A binder for this site on S-crystallin SL11-like, from Aplysia californica, faced a surface of mixed chemistry, where aromatic and aliphatic side chains lay among lysines, arginines and acidic residues. Nonpolar groups generally gain from being buried, whereas charges and backbone groups need new partners when they give up their water. Every structure and binding effect described here was computed rather than measured, and however plausible, remains a prediction.

Target sequence: MSSPNVKIYYFDMMGRAEMIRMLFAVAGKQIENIRFSFEDWPKSFKEKAPFGTTPWVEIDGEVHAQSMAIAIYFAREFGFYGKTNRDGLLIDQVLNLIHDFIEVSIVVYKEPDKEKRAQCLKDCQDKSTRLYFGGFEQILKKTGTGYVAGNQISLADIAIFDVVTGWMKPFLGPIDEFPLCKALLEKVAANEKIKGYMATRPYSSKKEWGDQLLV

Starting minibinder, 93 residues: SVFEFRDEGLTVPEYVEKQLELYREAEKEDDDDDDDDDEDELEALESFLFYLAFVLYGDDGSGSDDDYSEEEIEFLESAMEELIEIAERYRER

Predicted complex (target, then binder):
Amino acid sequence: MSSPNVKIYYFDMMGRAEMIRMLFAVAGKQIENIRFSFEDWPKSFKEKAPFGTTPWVEIDGEVHAQSMAIAIYFAREFGFYGKTNRDGLLIDQVLNLIHDFIEVSIVVYKEPDKEKRAQCLKDCQDKSTRLYFGGFEQILKKTGTGYVAGNQISLADIAIFDVVTGWMKPFLGPIDEFPLCKALLEKVAANEKIKGYMATRPYSSKKEWGDQLLV
Amino acid sequence: SVFEFRDEGLTVPEYVEKQLELYREAEKEDDDDDDDDDEDELEALESFLFYLAFVLYGDDGSGSDDDYSEEEIEFLESAMEELIEIAERYRER
């Protein structure tokens, strides 16, 4: 059976779609990016969105949404979801921790008072980074292989790499105290498919999402 | 708040200019060298534009419907359109 024609619809940024894009790259699979502007969202794209939100994917004409569900579906298809039910549990724990961390960043962005927003950002960099990377570190220590689950790269490892290299980057403080996380990130960065993707993605060196929005 | 200068009775263009002054000031604090003032202006414009877009739509398009009135949303959308126009003029320079 030939590969399905997969399109992903999202704003022209890394955001919630980037983990999925990286997964496809690591798997050596093709995905078509339909990138739209914030101006075009209410005019042309919101009415097409299954739940009024983005990203969503089109798989052979069938529309599906929710970025974590999409990522899990394709991770299972491509063999990046571990081998056991326990592996899947560990991967899901990391994904849910990342979801919670993303929610903290949204609270920071939505704080209307500039001075309070700056303080919320500093708290996020200090406290939330330690909380969530501490959780990742604990899981990595328990597994003991240098990966979240099993003995090879899976969706959770890609997701942690996306946190550090993507839109969450401005919300992070130092992670030097988490050596297992650092070692994992170095392994993901050294993956040849990841290196190829990072070298060619449209946001890698020209535009940093988030930093300027928090001023 | 995002509506700070609107609540003072500023029109959309006046609001945009006042907010841009705050973003220009933030860009100066990070800058060691003022080689290209047009580049610094575009960075301020882009920063403010992304902030408005995030307030309006978030990172998943779900937006601010529960947080703001229709009138407030229309004001922010008008501000975003004004910023896009200003940025286009700078790129043509």

In the starting model, the binder met the target mainly through its second helix and the loop after it. Each round applied substitutions chosen by a script to the incumbent, the best design up to that point.

## Round 1: F50W+Y57M+D59V

In terms of predicted binding, F50W+Y57M+D59V was a large step backward from the starting design. On the binder's second helix, Phe50 had rested against target Phe38, and Tyr57 against target Phe38, Trp41 and Pro42. In the following loop, Asp59 had formed a salt bridge with target Arg16, touched Trp167 and hydrogen bonded through its backbone to Tyr10.

The variant could not be placed reliably on the target, so its new contacts were unknown. It enlarged one ring, removed another and deleted a charge, and the damage could not be assigned to any single change. The starting design remained the incumbent.

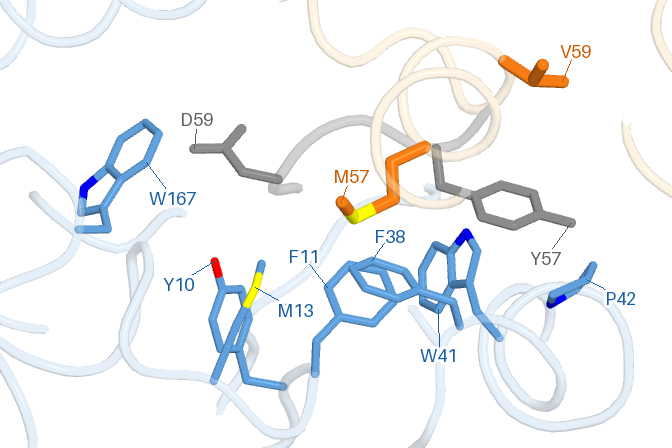
D59V and Y57M, overlaid on the earlier pose near target Tyr10, Phe38, Trp41, Pro42 and Trp167, with old side chains in gray, new ones in orange and target residues in blue. Throughout, dashed lines are the polar contacts of just the one model drawn; the text goes by what most predictions agree on, which may be fewer bonds.

## Round 2: Y57H+D59E+D60E

The computed verdict on Y57H+D59E+D60E was detrimental. The binder shifted, and its smaller His57 ring still met target Trp41 and Pro42 but no longer Phe38. Binder Glu59 kept the salt bridge to target Arg16 while losing Tyr10 and Trp167. Binder Asp60 had lain against target Arg16 and shared a backbone-to-backbone hydrogen bond with Thr54. Its replacement traded that bond for a salt bridge to Arg16, contact with Gln66 and hydrogen bonding to Ser67.

Elsewhere, binder Phe50 gained target Tyr109, and binder Ser47 lost target Gln212. Keeping the loop's charges was evidently not enough, perhaps because the original ring and backbone fitted better. The variant was dropped.

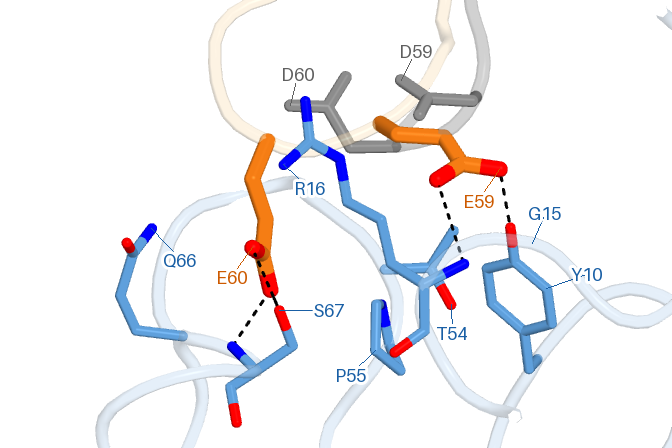
D59E and D60E beside target Tyr10, Arg16, Thr54, Gln66 and Ser67.

## Round 3: D7S

D7S left predicted affinity about level with the incumbent's. Neither aspartate nor serine at this binder loop position made lasting contact with the target, which probably explained why the charge mattered so little. Binder Phe50 replaced Ser47 against target Gln212, to no evident effect. The substitution was not kept.

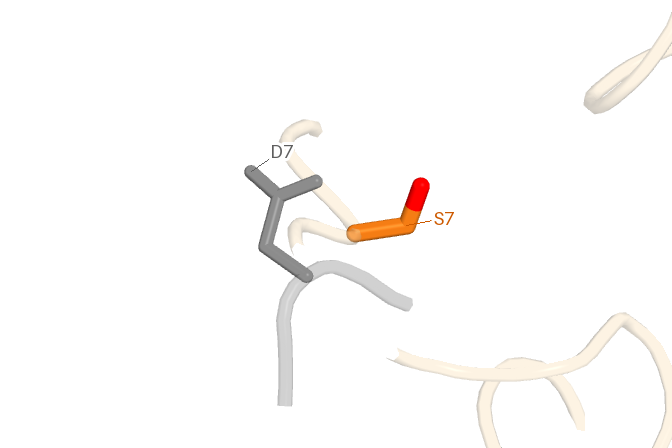
D7S, with no target residue near enough to be drawn.

## Round 4: D60L

For modelled binding, D60L was a major setback. Binder Asp60 had sat against target Arg16 with its backbone bonded to Thr54, and with leucine there was no dependable bound arrangement. Leucine offers the same backbone groups, so the side chain was the likely cause: a branched hydrocarbon may have been a poor neighbor for the arginine, or may have altered the loop's shape. Asp60 stayed.

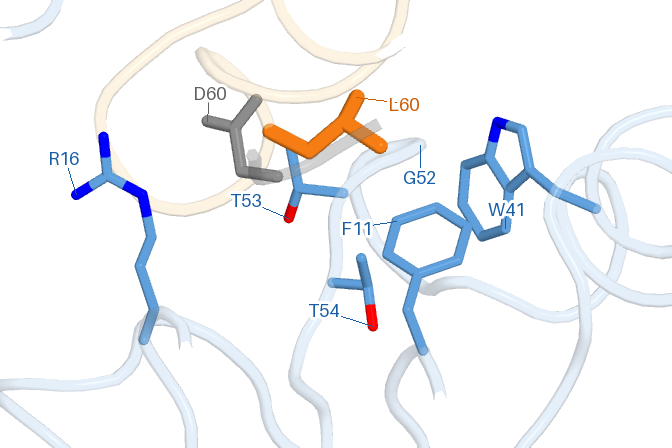
D60L among target Phe11, Arg16, Trp41, Gly52, Thr53 and Thr54.

## Round 5: G61T

The G61T variant was predicted to be detrimental. The backbone of binder Gly61, in the same loop, had hydrogen bonded to target Trp41, whereas the variant's position on the target was uncertain. Glycine fits tight spaces and adopts backbone angles that are difficult for a beta-branched residue such as threonine, and either property could have mattered here. The incumbent stood.

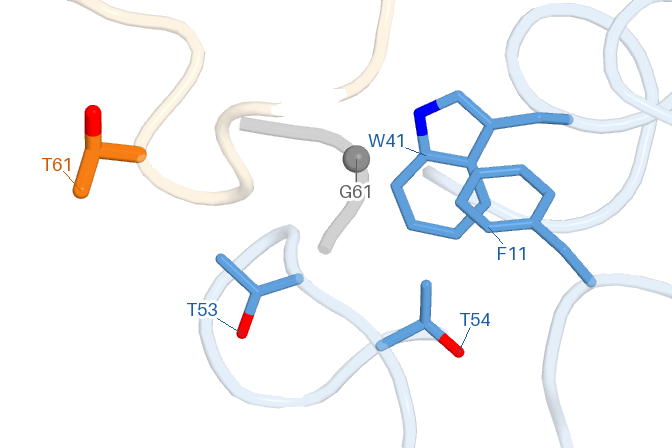
G61T superimposed on the earlier pose, with target Phe11, Trp41, Thr53 and Thr54.

## Round 6: V2R+A53L+G61M

V2R+A53L+G61M brought a large loss of predicted affinity and was discarded. Near the binder's N-terminus, Val2 had only grazed target Pro112. Binder Ala53 had tucked its methyl group against target Phe38 from the second helix, and binder Gly61 had supplied the bond to Trp41.

All the replacements were bulkier, and no trustworthy complex emerged. Crowding was a plausible cause, and the result agreed with round 5 about the glycine, although the other substitutions could also have contributed.

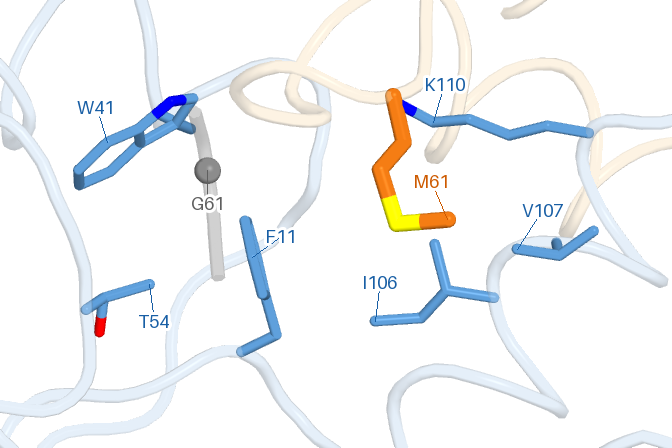
G61M laid over the earlier pose, with target Phe11, Trp41, Thr54, Ile106, Val107 and Lys110.

## Round 7: F54E

In terms of expected binding, F54E was a step backward from the incumbent. Binder Phe54 had projected from the second helix onto target Ile106, Tyr109 and Trp209, a largely nonpolar patch well suited to a phenyl ring. The glutamate variant had no convincing placement. It presumably lost the ring's packing and faced the cost of burying a carboxylate among hydrophobic groups. Phe54 was retained.

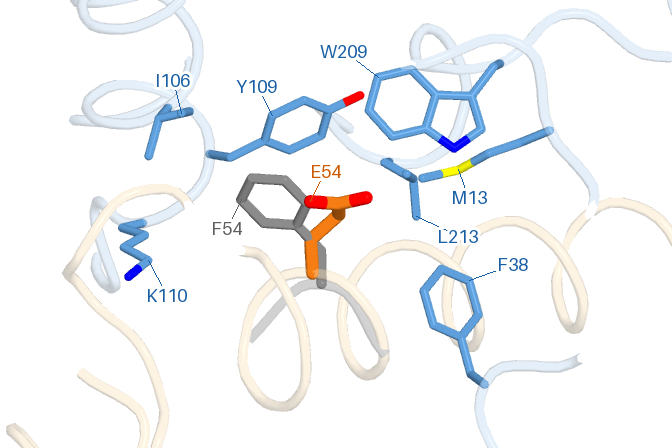
F54E overlaid on the earlier pose, near target Met13, Phe38, Ile106, Tyr109 and Trp209.

## Round 8: S1E+D59W+D65W

The prediction for S1E+D59W+D65W was unfavorable. At the binder's N-terminus, Glu1 lost the contact that serine had made with target Pro112. In a shifted pose, binder Trp59 kept the backbone bond to target Tyr10 and spread over Met13, Arg16, Tyr109 and Trp167, but could not form the salt bridge. Binder Trp65, at a loop position previously without steady contact, merely brushed target Lys46.

Broader packing at position 59 therefore did not yield a better design in this combination, though the substitution responsible was not isolated. None was kept.

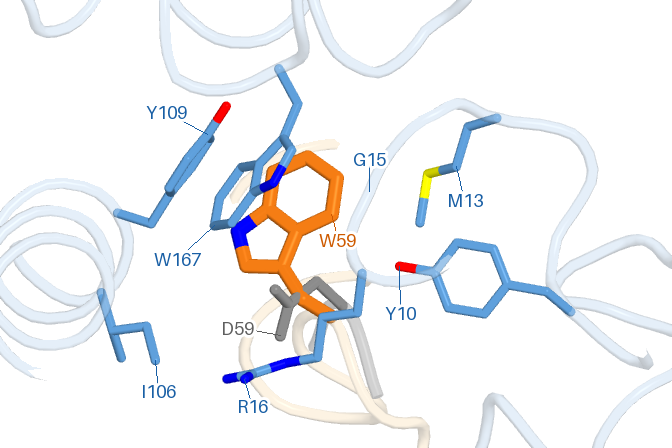
D59W with target Tyr10, Met13, Arg16, Tyr109 and Trp167.

## Round 9: D59S

D59S gave approximate parity in predicted affinity. Binder Ser59 preserved the backbone bond to target Tyr10 and the packing against Arg16 and Trp167, and it hydrogen bonded to Arg16 in place of the salt bridge. The pose moved, bringing binder Val12 and Tyr51 onto target Pro112, and binder Phe50 onto target Gln212.

A negative charge thus seemed dispensable here when a small polar side chain could still engage the arginine, although the added contacts may have offset some loss. The incumbent kept Asp59.

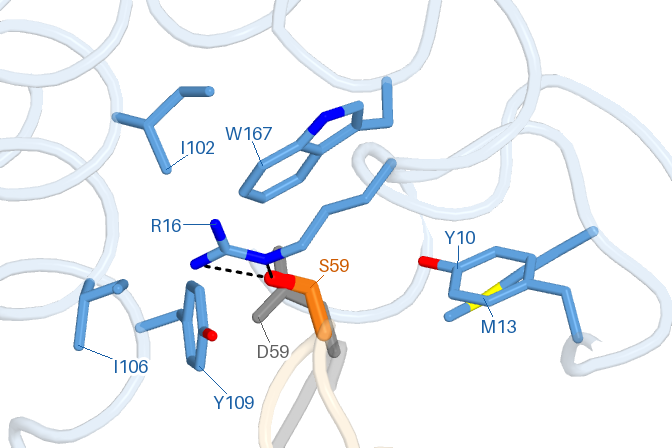
D59S with target Tyr10, Met13, Arg16, Ile106 and Trp167.

## Round 10: A26G+E27D+F54Y

For computed binding, A26G+E27D+F54Y was neither a gain nor a loss. On the binder's first helix, Ala26 and Glu27 had only skimmed target Val215 and Gln212, respectively. Gly26 now made a backbone hydrogen bond to target Lys114, while Asp27 had no stable partner. Binder Tyr54 stayed against target Tyr109 and met Leu213 instead of Ile106 and Trp209, and binder Ser47 lost target Gln212.

Set beside round 7, this suggested that position 54 could accept a polar group if the aromatic ring remained, with the caveat that the substitutions might have cancelled one another. They were not carried forward.

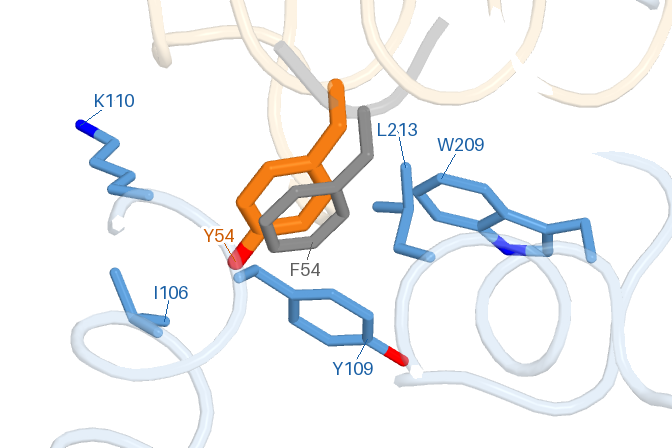
F54Y with target Ile106, Tyr109, Lys110, Trp209 and Leu213.

## Round 11: Y51V

The modelled verdict on Y51V was beneficial, and the variant became the incumbent. On the second helix, binder Tyr51 had leaned against target Arg117 and hydrogen bonded to it. Valine gave this up and contacted target Gln212, while binder Phe3 gained packing against target Lys110 and Glu111.

The smaller side chain may have let the binder's N-terminal loop settle closer to the target. A hydrogen bond near the surface competes with water, so surrendering one for a better fit can be worthwhile.

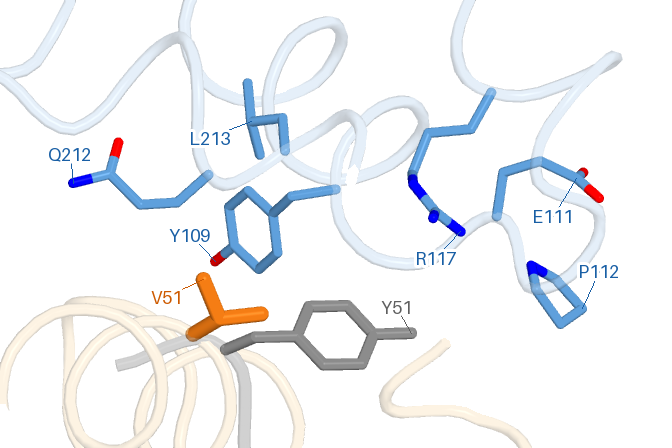
Y51V with target Tyr109, Glu111, Pro112, Arg117, Gln212 and Leu213.

## Round 12: V55I

V55I, added to the Y51V design, produced no appreciable change in predicted affinity. Both side chains at this second-helix position made only glancing contact with target Tyr109 and Lys110. The extra carbon apparently found nothing more to bury, and Val55 stayed.

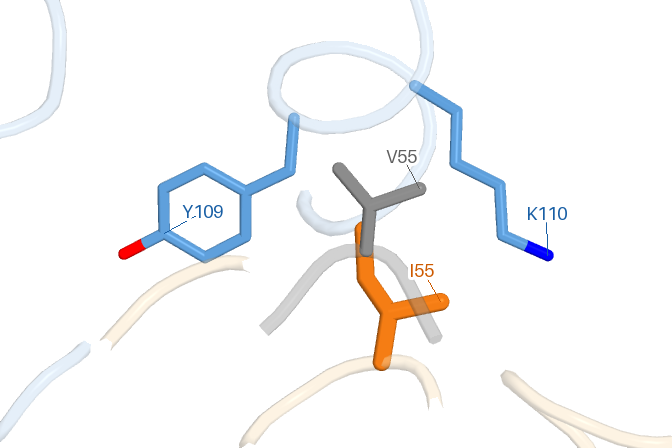
V55I beside target Tyr109 and Lys110, with the old binder superimposed on the new pose.

## Round 13: F3E+F54G+G58D

In terms of predicted binding, F3E+F54G+G58D fell far behind the incumbent. Binder Phe3 had lain along target Lys110, Glu111, Pro112 and Arg117, and binder Phe54 had by then nestled among target Met13, Tyr109, Trp167 and Trp209. Just past the second helix, Gly58 had lightly touched target Phe11 and Tyr109.

The variant could not be positioned with confidence and was rejected. Losing both rings was a reasonable explanation, but glycine can also destabilize a helix, and the new aspartate put a charge beside aromatic residues. These effects could not be separated.

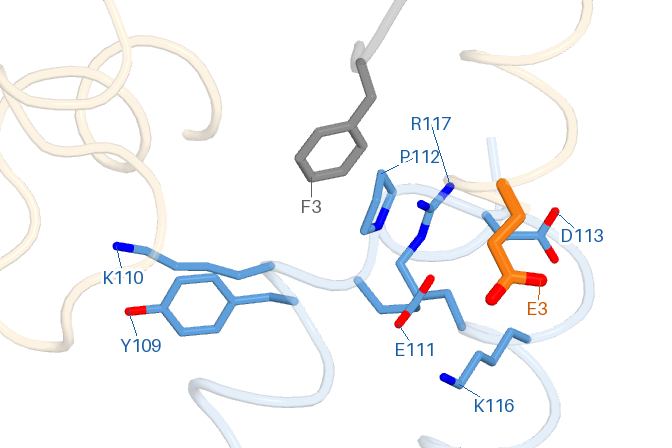
F3E overlaid on the earlier pose, near target Lys110, Glu111, Pro112 and Arg117.

## Round 14: Y57Q

Y57Q was computed to be strongly detrimental. Binder Tyr57 had still covered target Phe38, Trp41 and Pro42, and glutamine left the binding mode unresolved. A flexible amide probably could not replace the broad, flat face that tyrosine offered to the aromatic and proline rings. This single substitution showed the position's importance, which rounds 1 and 2 had only suggested. Tyr57 was retained.

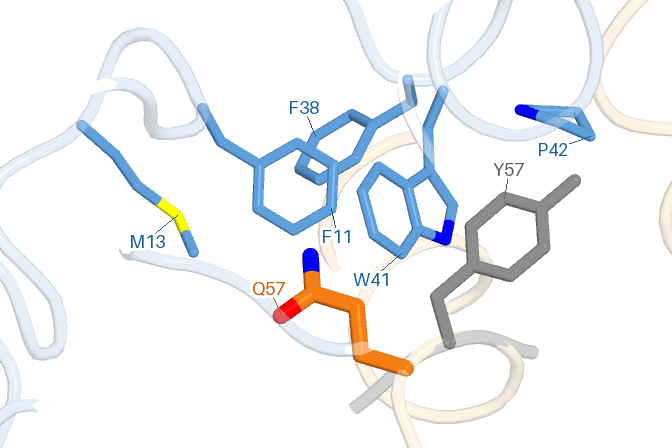
Y57Q laid over the earlier pose, with target Phe11, Met13, Phe38, Trp41 and Pro42.

## Round 15: M80F+I84N+E88K

M80F+I84N+E88K gave a gain in predicted affinity, and all three substitutions, on the binder's third helix, were kept. Met80 had touched target Phe38, and Phe80 reached Glu39 as well. Binder Asn84 lay against target Glu39, as isoleucine had. Position 88 made no persistent contact before or after.

An aromatic partner for Phe38 and a polar neighbor for Glu39 both made chemical sense, but no substitution could be credited alone. The pose also shifted: binder Phe5 gained target Cys120, binder Val12 and Tyr15 gained target Pro112, and binder Phe3 left target Lys110, Glu111 and Pro112.

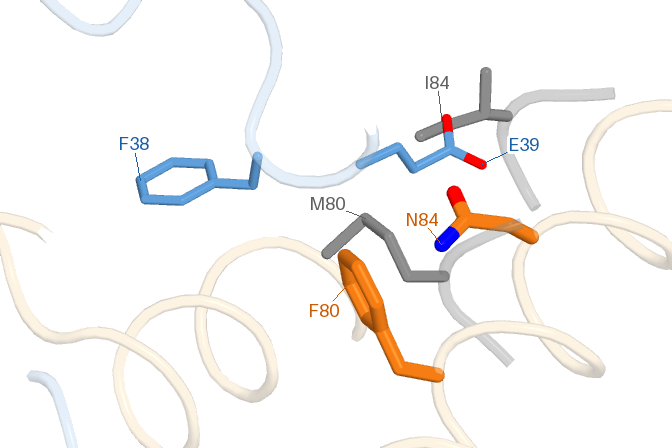
M80F and I84N beside target Phe38 and Glu39.

## The resulting design

The best design overall carried Y51V+M80F+I84N+E88K. It was predicted to bind far better than the start, and its interface was modelled with confidence.

Final sequence: SVFEFRDEGLTVPEYVEKQLELYREAEKEDDDDDDDDDEDELEALESFLFVLAFVLYGDDGSGSDDDYSEEEIEFLESAFEELNEIAKRYRER

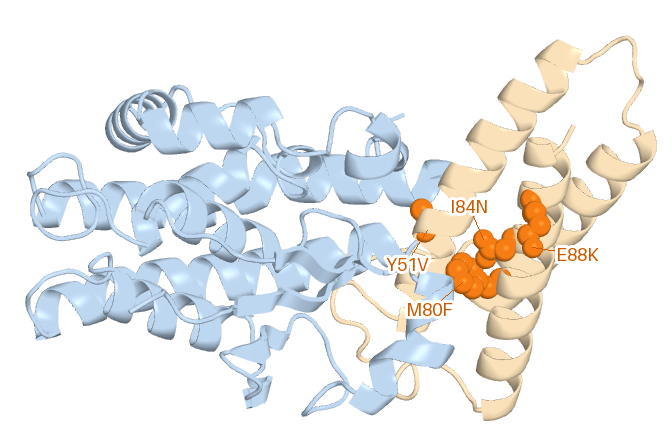
The whole final complex, with the target in pale blue, the binder in pale orange and the side chains changed from the start as orange spheres.

## What the target favored

The predictions favored aromatic side chains at binder positions 54 and 57. In the final model, Phe54 lay among target Met13, Phe38, Tyr109 and Trp167, and Tyr57 covered target Phe38, Trp41 and Pro42. Tyrosine appeared tolerable at 54, though it was tested only in combination.

In the adjoining binder loop, they favored small residues whose backbones could bond to the target: aspartate or serine at 59, facing target Tyr10 and Arg16; aspartate at 60, by target Thr54 and Arg16; and glycine at 61, by target Trp41. Around this core, valine was preferred to tyrosine at binder position 51, and Phe80, Asn84 and Lys88 were favored as a set, with the first two meeting the target's Phe38 and Glu39 patch. The changes tried at binder positions 7 and 55 made little difference.

The clearest things to avoid, according to the predictions, were replacing the ring at 54 with a carboxylate or the ring at 57 with an amide, putting a hydrophobic side chain such as leucine at 60, and adding bulk at 61.